The target is a DUF3293 domain-containing protein from Actinomycetes.

Target sequence: MAHEHSDFQWTASSTLAQCTQGDYPWQHYLQTAVEFEGDRQAGTVWPVDCGEIGCEQPPLGPLHIITTVQPDSNPTSAENLARMAVLDHELQTAGIASITAIGVSFDGTHREESRAVFGLDDGQARALGLRFGQVAIFGWRGPRWSLLACATDRQEHRRWRWESLTTQ

Starting nanobody, numbered sequentially along its chain: QVQLVESGGGLVQAGGSLRLSCTASGRTDSIRLMAWFRQAPGKEREFLATVSVRGGLAYYMDSVKGRFTISRDKGKNTVYLQMDSLKPEDTAVYYCTATLSSRDGELYWGQGTQVTVSS

This is the structural model for those sequences.
């Protein structure tokens, strides 16, 4: 099944920019934890408020979190799943490493499949997010968890805590 | 597969305190987070606070931050909501939830416990 980027409609950059102008959906992104599954690095990163004690050394990364689910769409629709395959193919073709990551709301009511993407700087990651119709992406580097708008220069930074699934 | 039982609700005067408890049973080793919601008559259900089960990280909505404290007892699969400085507008049915660390993120709800704050 060989889907290409041009087989899909993507949210226009002007719409993405408008989505960064207020609290919605920005505040929902700030209330998002990210789960990683896998043999060695399973766990969840939790953004915490400024002033909370955070960690310094991520168990993974540096990385960015990018999805292809379009704003206000059903994350489990067949169309959004097919959009993810386009991202996977483009990353593979470019030799860019990625693993599955899942965004989860703090209230436990919403989940959204994403990719943790390695080896990009913030500008490259934002451009990739823009190409795939994203209002914002996450960045994770050192003590900083970042929310980065793709179509504007809005950013917010948080400390973070790691909750390992392994009981070592 | 997870059952949640809330307790500790009741009638209290404004300015008072209550402590709600929620005990999970069944497939509790896969619970990722537990949270509290409330619903006042004629209103939509409102998320209040969550705590991560393994790490104990807590988050609060602004409406209750500073007055409510969520905590857990690892040994008993119990989460608590300490409610201080209660106001009449806190009157609601309070629900406990648990979200599993499954692929689908299964969400379970308790039956709810009534909290009534008199002026």
């Amino acid at each position: 099944m060989a889907h290409e980027h041009s087989d899909f409609q993507w949210t226009a950059s002007s719409t993405l920019a408008q989505c960064t102008q207020g609290d919605y959906p920005w505040q929902h992104y700030l209330q998002t934890a990210v789960e990683f599954e896998g043999d060695r690095q399973a766990g969840t990163v939790w953004p915490v408020d400024c002033g909370e004690i955070g960690c310094e050394q991520p168990p993974l990364g540096p990385l960015h979190i990018i999805t292809t689910v379009q704003p206000d769409s059903n994350p489990t629709s067949a169309e959004n799943l097919a959009r993810m395959a386009v991202l996977d193919h483009e990353l593979q073709t470019a030799g860019i490493a990625s693993i599955t990551a899942i965004g989860v709301s703090f209230d436990g009511t919403h989940r959204e499949e994403s990719r943790a993407v390695f080896g990009l700087d913030d500008g490259q990651a934002r451009a990739l997010g823009l190409r795939f119709g994203q209002v914002a992406i996450f960045g994770w580097r050192g003590p900083r968890w970042s929310l980065l708008a793709c179509a504007t220069d809005r950013q917010e930074h948080r400390r973070w805590r790691w909750e390992s699934l392994t009981t070592q | 597969q997870v059952q949640l039982v809330e307790s500790g609700g009741g009638l209290v005067q404004a300015g008072g305190s209550l402590r709600l408890s929620c005990t999970a049973s069944g497939r509790t080793d896969s619970i990722r987070l537990m949270a509290w919601f409330r619903q006042a008559p004629g209103k939509e259900r409102e998320f209040l606070a969550t705590v991560s089960v393994r790490g104990g990280l807590a988050y609060y909505m602004d409406s209750v931050k500073g007055r409510f404290t969520i905590s857990r007892d690892k040994g008993k699969n119990t989460v608590y909501l300490q409610m201080d400085s209660l106001k009449p507008e806190d009157t609601a049915v309070y629900y406990c939830t648990a979200t599993l660390s499954s692929r689908d993120g299964e969400l379970y709800w308790g039956q709810g416990t009534q909290v009534t704050v008199s002026s």

All structures and outcomes here are computed rather than measured, and real binding may differ.

## Trial 1: CDR1 and position 52

With Arg32→Val + Leu33→Tyr + Ser52→Leu, predicted binding is far weaker than at the start. Originally, binder Arg32 forms a salt bridge with target Glu35, Leu33 and Ser52 rest against target Trp46, and Ser52 hydrogen-bonds to target Glu163. Valine lacks the charge and leucine the hydroxyl, but the variant cannot be placed reliably, so the cause stays open.

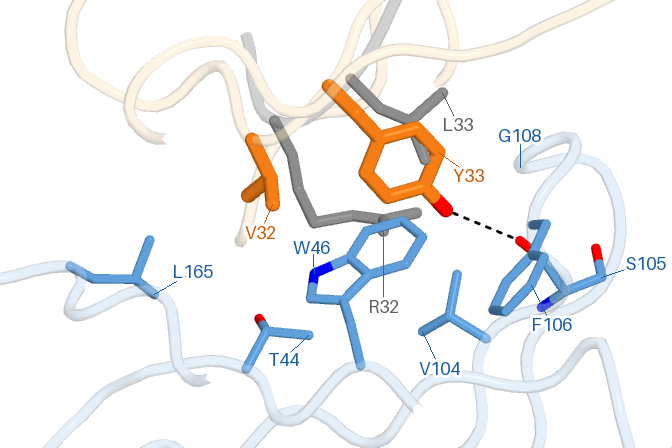
Leu33→Tyr and Arg32→Val near target Thr44, Trp46 and Val104, with old side chains gray, new ones orange and target residues blue. In every panel, a dashed line is a polar contact in that particular model; the text counts only contacts that most of the models share.

## Trial 2: Positions 52 and 59

Ser52→Pro + Tyr59→Asn underperforms the starting design in silico by a wide margin. The changes remove the serine hydroxyl and a tyrosine that hydrogen-bonds to target Gln31 and lies against target Phe106. Proline may also distort CDR2, though no dependable complex emerges to show it.

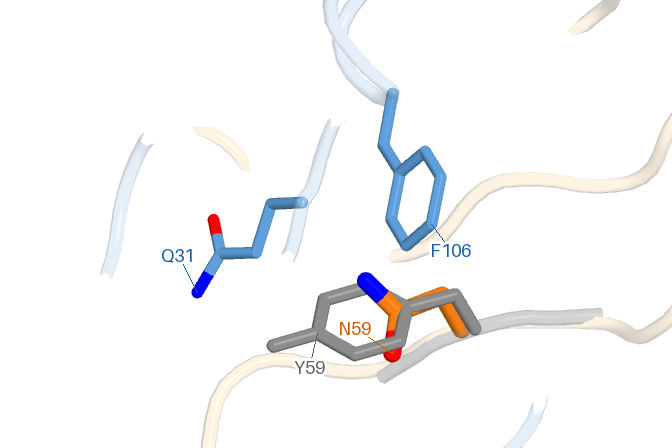
Tyr59→Asn beside target Gln31 and Phe106, with the variant laid onto the earlier pose.

## Trial 3: Position 56

Gly56→Gln makes predicted binding stronger and gives the best design so far. Glycine only grazes target Glu163, whereas glutamine packs against it and adds a backbone hydrogen bond. Binder Val53 and Leu57 also gain contact with that glutamate, suggesting that CDR2 settles more closely along the target strand.

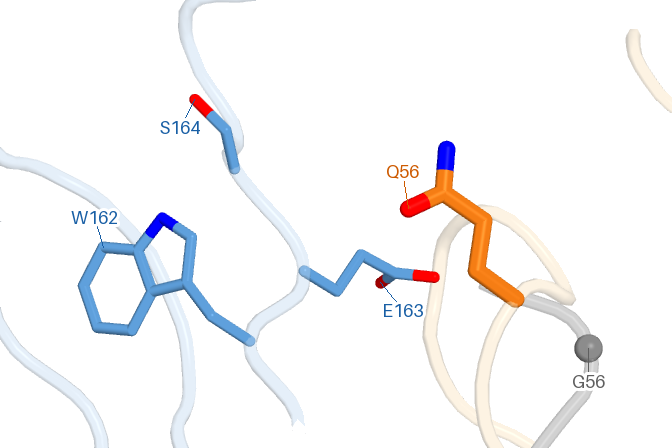
Gly56→Gln beside target Trp162, Glu163 and Ser164.

## Trial 4: Positions 55 and 102

After Gly55→Tyr + Ser102→Leu, predicted binding is far weaker than for the best design so far. The tyrosine reaches target Ser164 and the leucine target Glu35, but binder positions 53, 54 and 55 lose their backbone hydrogen bonds to target Glu163. That loss plausibly outweighs the additions, although neither change is tested alone.

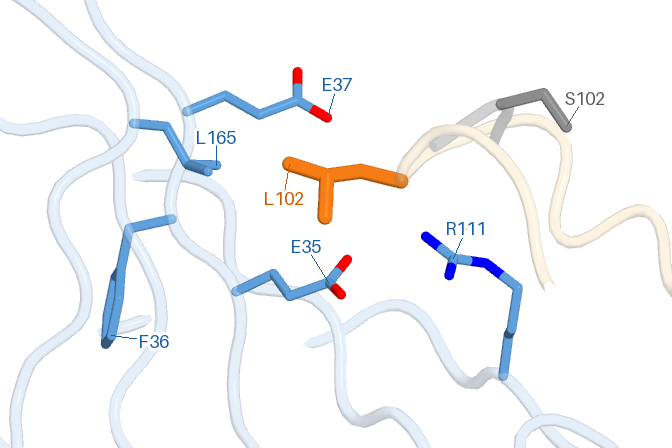
Ser102→Leu near target Glu35, Glu37 and Arg111, with the old binder laid onto the new pose.

## Trial 5: Position 50

Thr50→Phe alone underperforms heavily in silico. Both side chains touch target Trp46 and Phe106, but only threonine can hydrogen-bond to the latter's backbone. Binder Arg54 and Gly55 also lose backbone bonds to target Glu163, so the ring may be displacing CDR2.

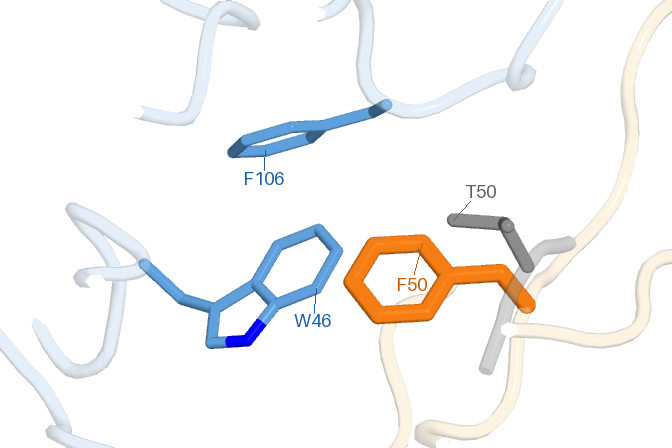
Thr50→Phe with target Trp46 and Phe106.

## Trial 6: Position 52 and CDR3

Ser52→Val + Thr99→His + Ser101→Tyr leaves predicted binding much weaker. Beforehand, binder Ser52 hydrogen-bonds to target Glu163 and Thr99 to the backbone of target Gly108, while binder Ser101 makes little contact. Losing the small hydrogen-bonding residues is a plausible cause, but the variant's placement is too uncertain to confirm it.

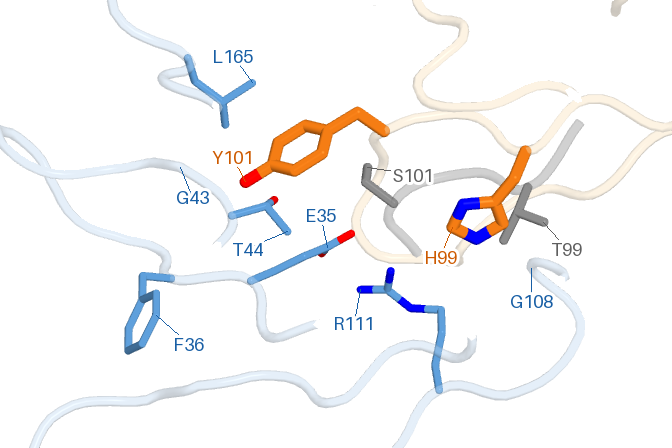
Thr99→His and Ser101→Tyr near target Glu35, Gly108 and Arg111.

## Trial 7: Positions 57 and 101

Leu57→Ile + Ser101→Arg outperforms the best design so far in silico, and both changes are kept. Isoleucine preserves leucine's packing against target Trp46, Arg161 and Glu163, while arginine merely brushes target Glu35 and Leu165. Binder Arg32 regains its salt bridge to target Glu35, and binder Lys65 loses one to target Asp49. These contacts do not clearly explain the gain.

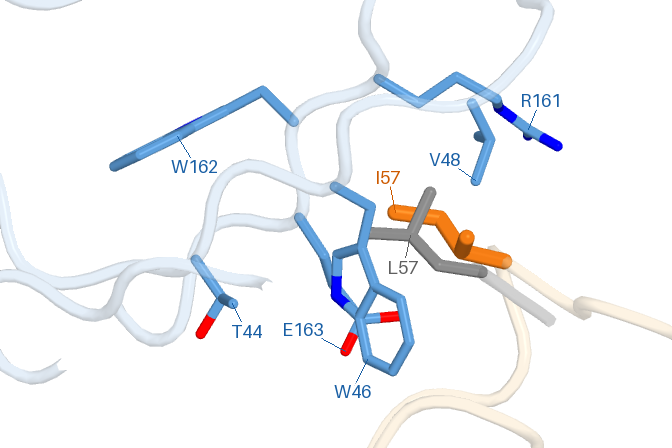
Leu57→Ile near target Trp46, Arg161 and Glu163.

## Trial 8: Position 56 revisited

The reversal Gln56→Gly leaves predicted binding about the same, and glutamine stays. Its backbone hydrogen bonds to target Arg161 and Glu163 disappear without evident cost. The benefit seen in trial 3 therefore seems to depend on the surrounding sequence.

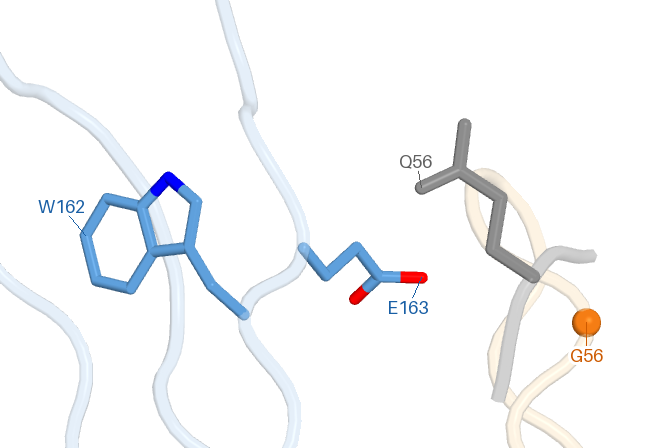
Gln56→Gly beside target Trp162 and Glu163.

## Trial 9: Position 105

Gly105→Gln roughly matches the best design so far in silico and is not kept. Glutamine packs against target His110 and Arg111, where glycine had little contact. Binder Arg103 meanwhile loses its backbone hydrogen bond to target Arg111, possibly cancelling the gain.

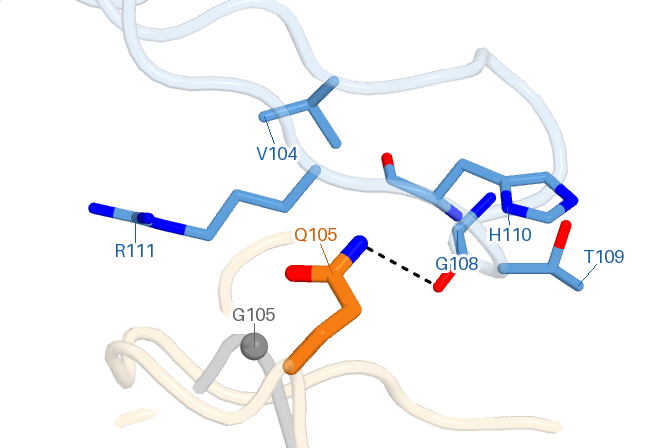
Gly105→Gln near target His110 and Arg111.

## Trial 10: Position 32

With Arg32→Leu, predicted binding is essentially unchanged, so the change is not adopted here. Leucine retains the packing against target Glu35 and Val104. It gives up the salt bridge to that glutamate but also removes a positive charge near target Arg111, which may be an even trade.

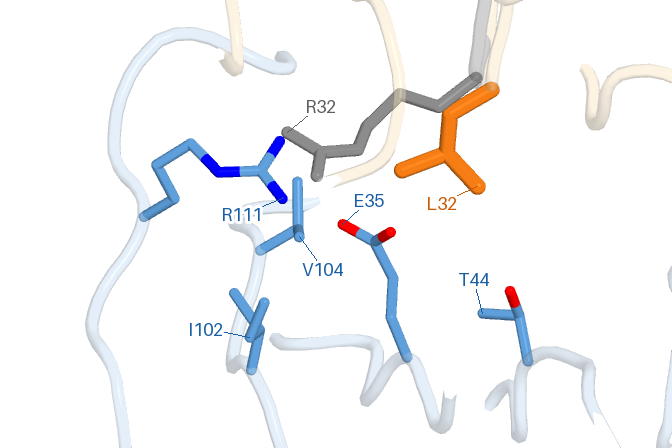
Arg32→Leu near target Glu35, Val104 and Arg111.

## Trial 11: Position 32 and CDR2

Arg32→Leu + Val53→Trp + Gly55→Ser yields stronger predicted binding and becomes the best design so far. Leucine lies against target Glu35, Thr44 and Val104. Serine gains packing and a backbone hydrogen bond with target Glu163, while binder positions 53 and 56 lose their bonds to it, and the tryptophan hardly reaches the target. In CDR3, Leu100 gains a backbone bond to target Arg111. Since leucine alone is neutral, the gain probably needs one or both CDR2 changes.

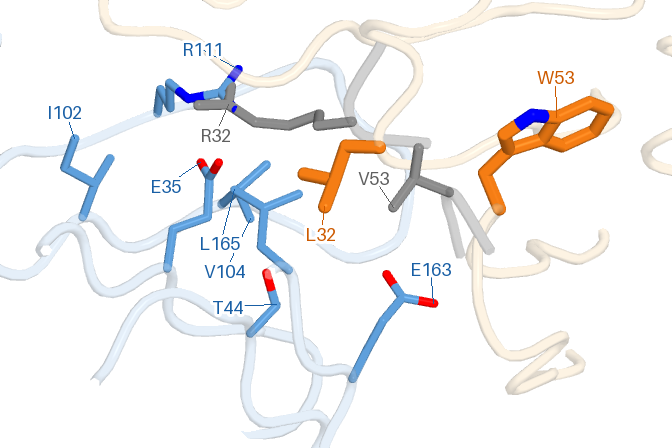
Arg32→Leu and Val53→Trp with target Glu35, Thr44, Val104 and Glu163.

## Trial 12: CDR1 and position 105

Leu32→Tyr + Leu33→Arg + Gly105→Ile underperforms in silico. Tyrosine hydrogen-bonds to target Glu35 and Thr44 but leaves target Val104, which the arginine now touches, and isoleucine meets target His110 and Arg111. Binder Thr50 and Thr99 lose their hydrogen bonds to the backbone of target Phe106 and Gly108, which may matter more than the new contacts.

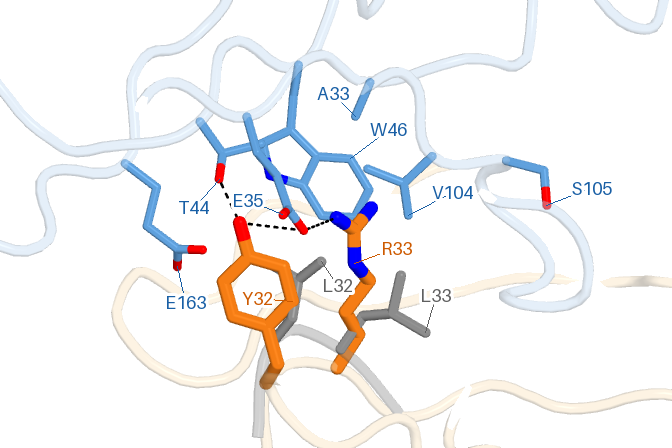
Leu33→Arg and Leu32→Tyr near target Glu35, Thr44, Trp46 and Val104.

## Trial 13: Positions 32, 57 and 101

For Leu32→Phe + Ile57→Asn + Arg101→Lys, predicted binding is far weaker. Phenylalanine extends to target Trp46, but binder Leu33 and the new asparagine both lose packing against that ring. Lysine largely gives up the contact arginine now makes with target Leu165. Poorer nonpolar cover of target Trp46 is a reasonable explanation, though no change is isolated.

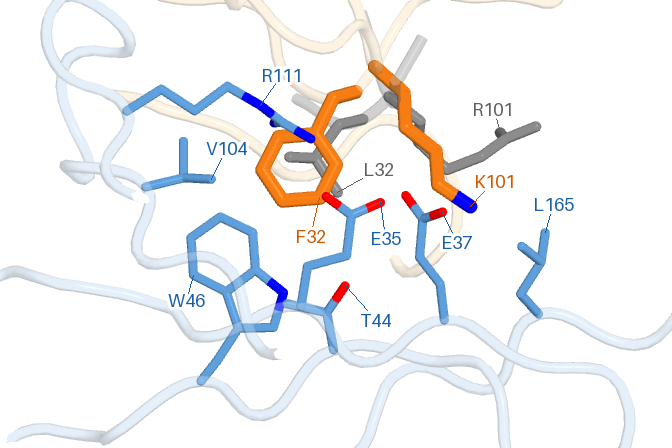
Leu32→Phe and Arg101→Lys near target Glu35, Trp46 and Leu165.

## Trial 14: Position 52

On its own, Ser52→Arg greatly underperforms in silico. Arginine touches target Trp46 and Glu163 but lacks serine's hydrogen bond to the glutamate, despite the complementary charge. Binder Leu32 and Phe47 also lose packing, suggesting that the site cannot take a long side chain without shifting the interface.

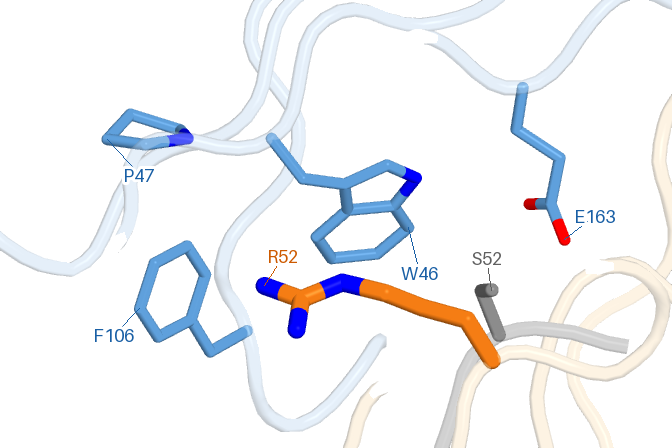
Ser52→Arg with target Trp46, Phe106 and Glu163.

## Trial 15: Position 53

Trp53→Gln performs about equally in silico, so tryptophan remains. Either residue only skims target Glu163, which suggests that the aromatic ring contributes little.

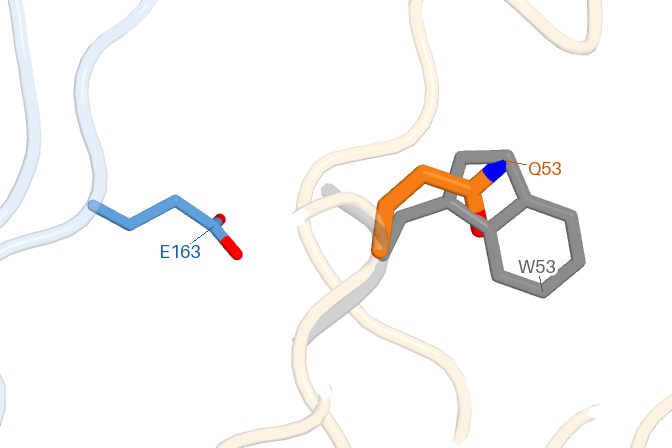
Trp53→Gln beside target Glu163.

## The resulting design and what the target favors

The best design overall comes from trial 11 and carries Arg32→Leu + Val53→Trp + Gly55→Ser + Gly56→Gln + Leu57→Ile + Ser101→Arg. Its predicted binding is far stronger than the starting design's, and its interface is modelled with confidence.

Final sequence: QVQLVESGGGLVQAGGSLRLSCTASGRTDSILLMAWFRQAPGKEREFLATVSWRSQIAYYMDSVKGRFTISRDKGKNTVYLQMDSLKPEDTAVYYCTATLRSRDGELYWGQGTQVTVSS

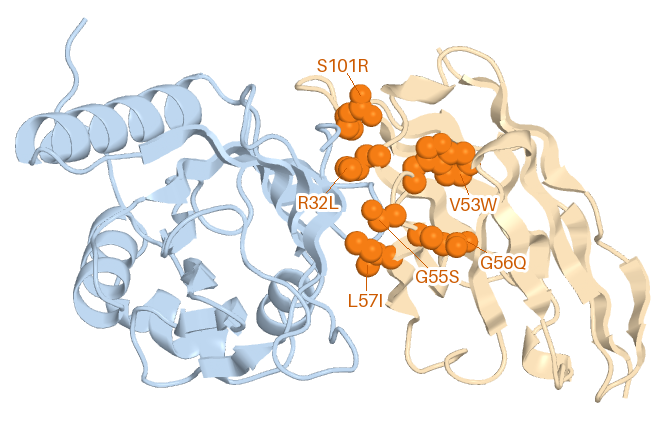
The whole final complex, with the target pale blue, the binder pale orange and side chains that differ from the start as orange spheres.

The predictions favor a CDR2 that lies closely along target Glu163, with a small hydroxyl side chain at binder position 52 and backbone hydrogen bonds from positions 54 and 55. Glycine or serine suits position 55. Binder Thr50 and Thr99 hydrogen-bond to the backbone of the target loop at Phe106 and Gly108, and binder Phe37, Phe47 and Tyr59 pack around that loop.

Aliphatic side chains at binder positions 33 and 57 appear to suit target Trp46, although that evidence comes from combined changes. Position 32 accepts leucine or arginine, and positions 53, 56 and 105 tolerate the single changes tried.

The clearest things to avoid are bulky residues at positions 50 and 52, and every variant that replaces Ser52 has far weaker predicted binding. The predictions also argue against adding side-chain contacts at the expense of the CDR2 backbone's hold on target Glu163 or the threonines' bonds to the target loop.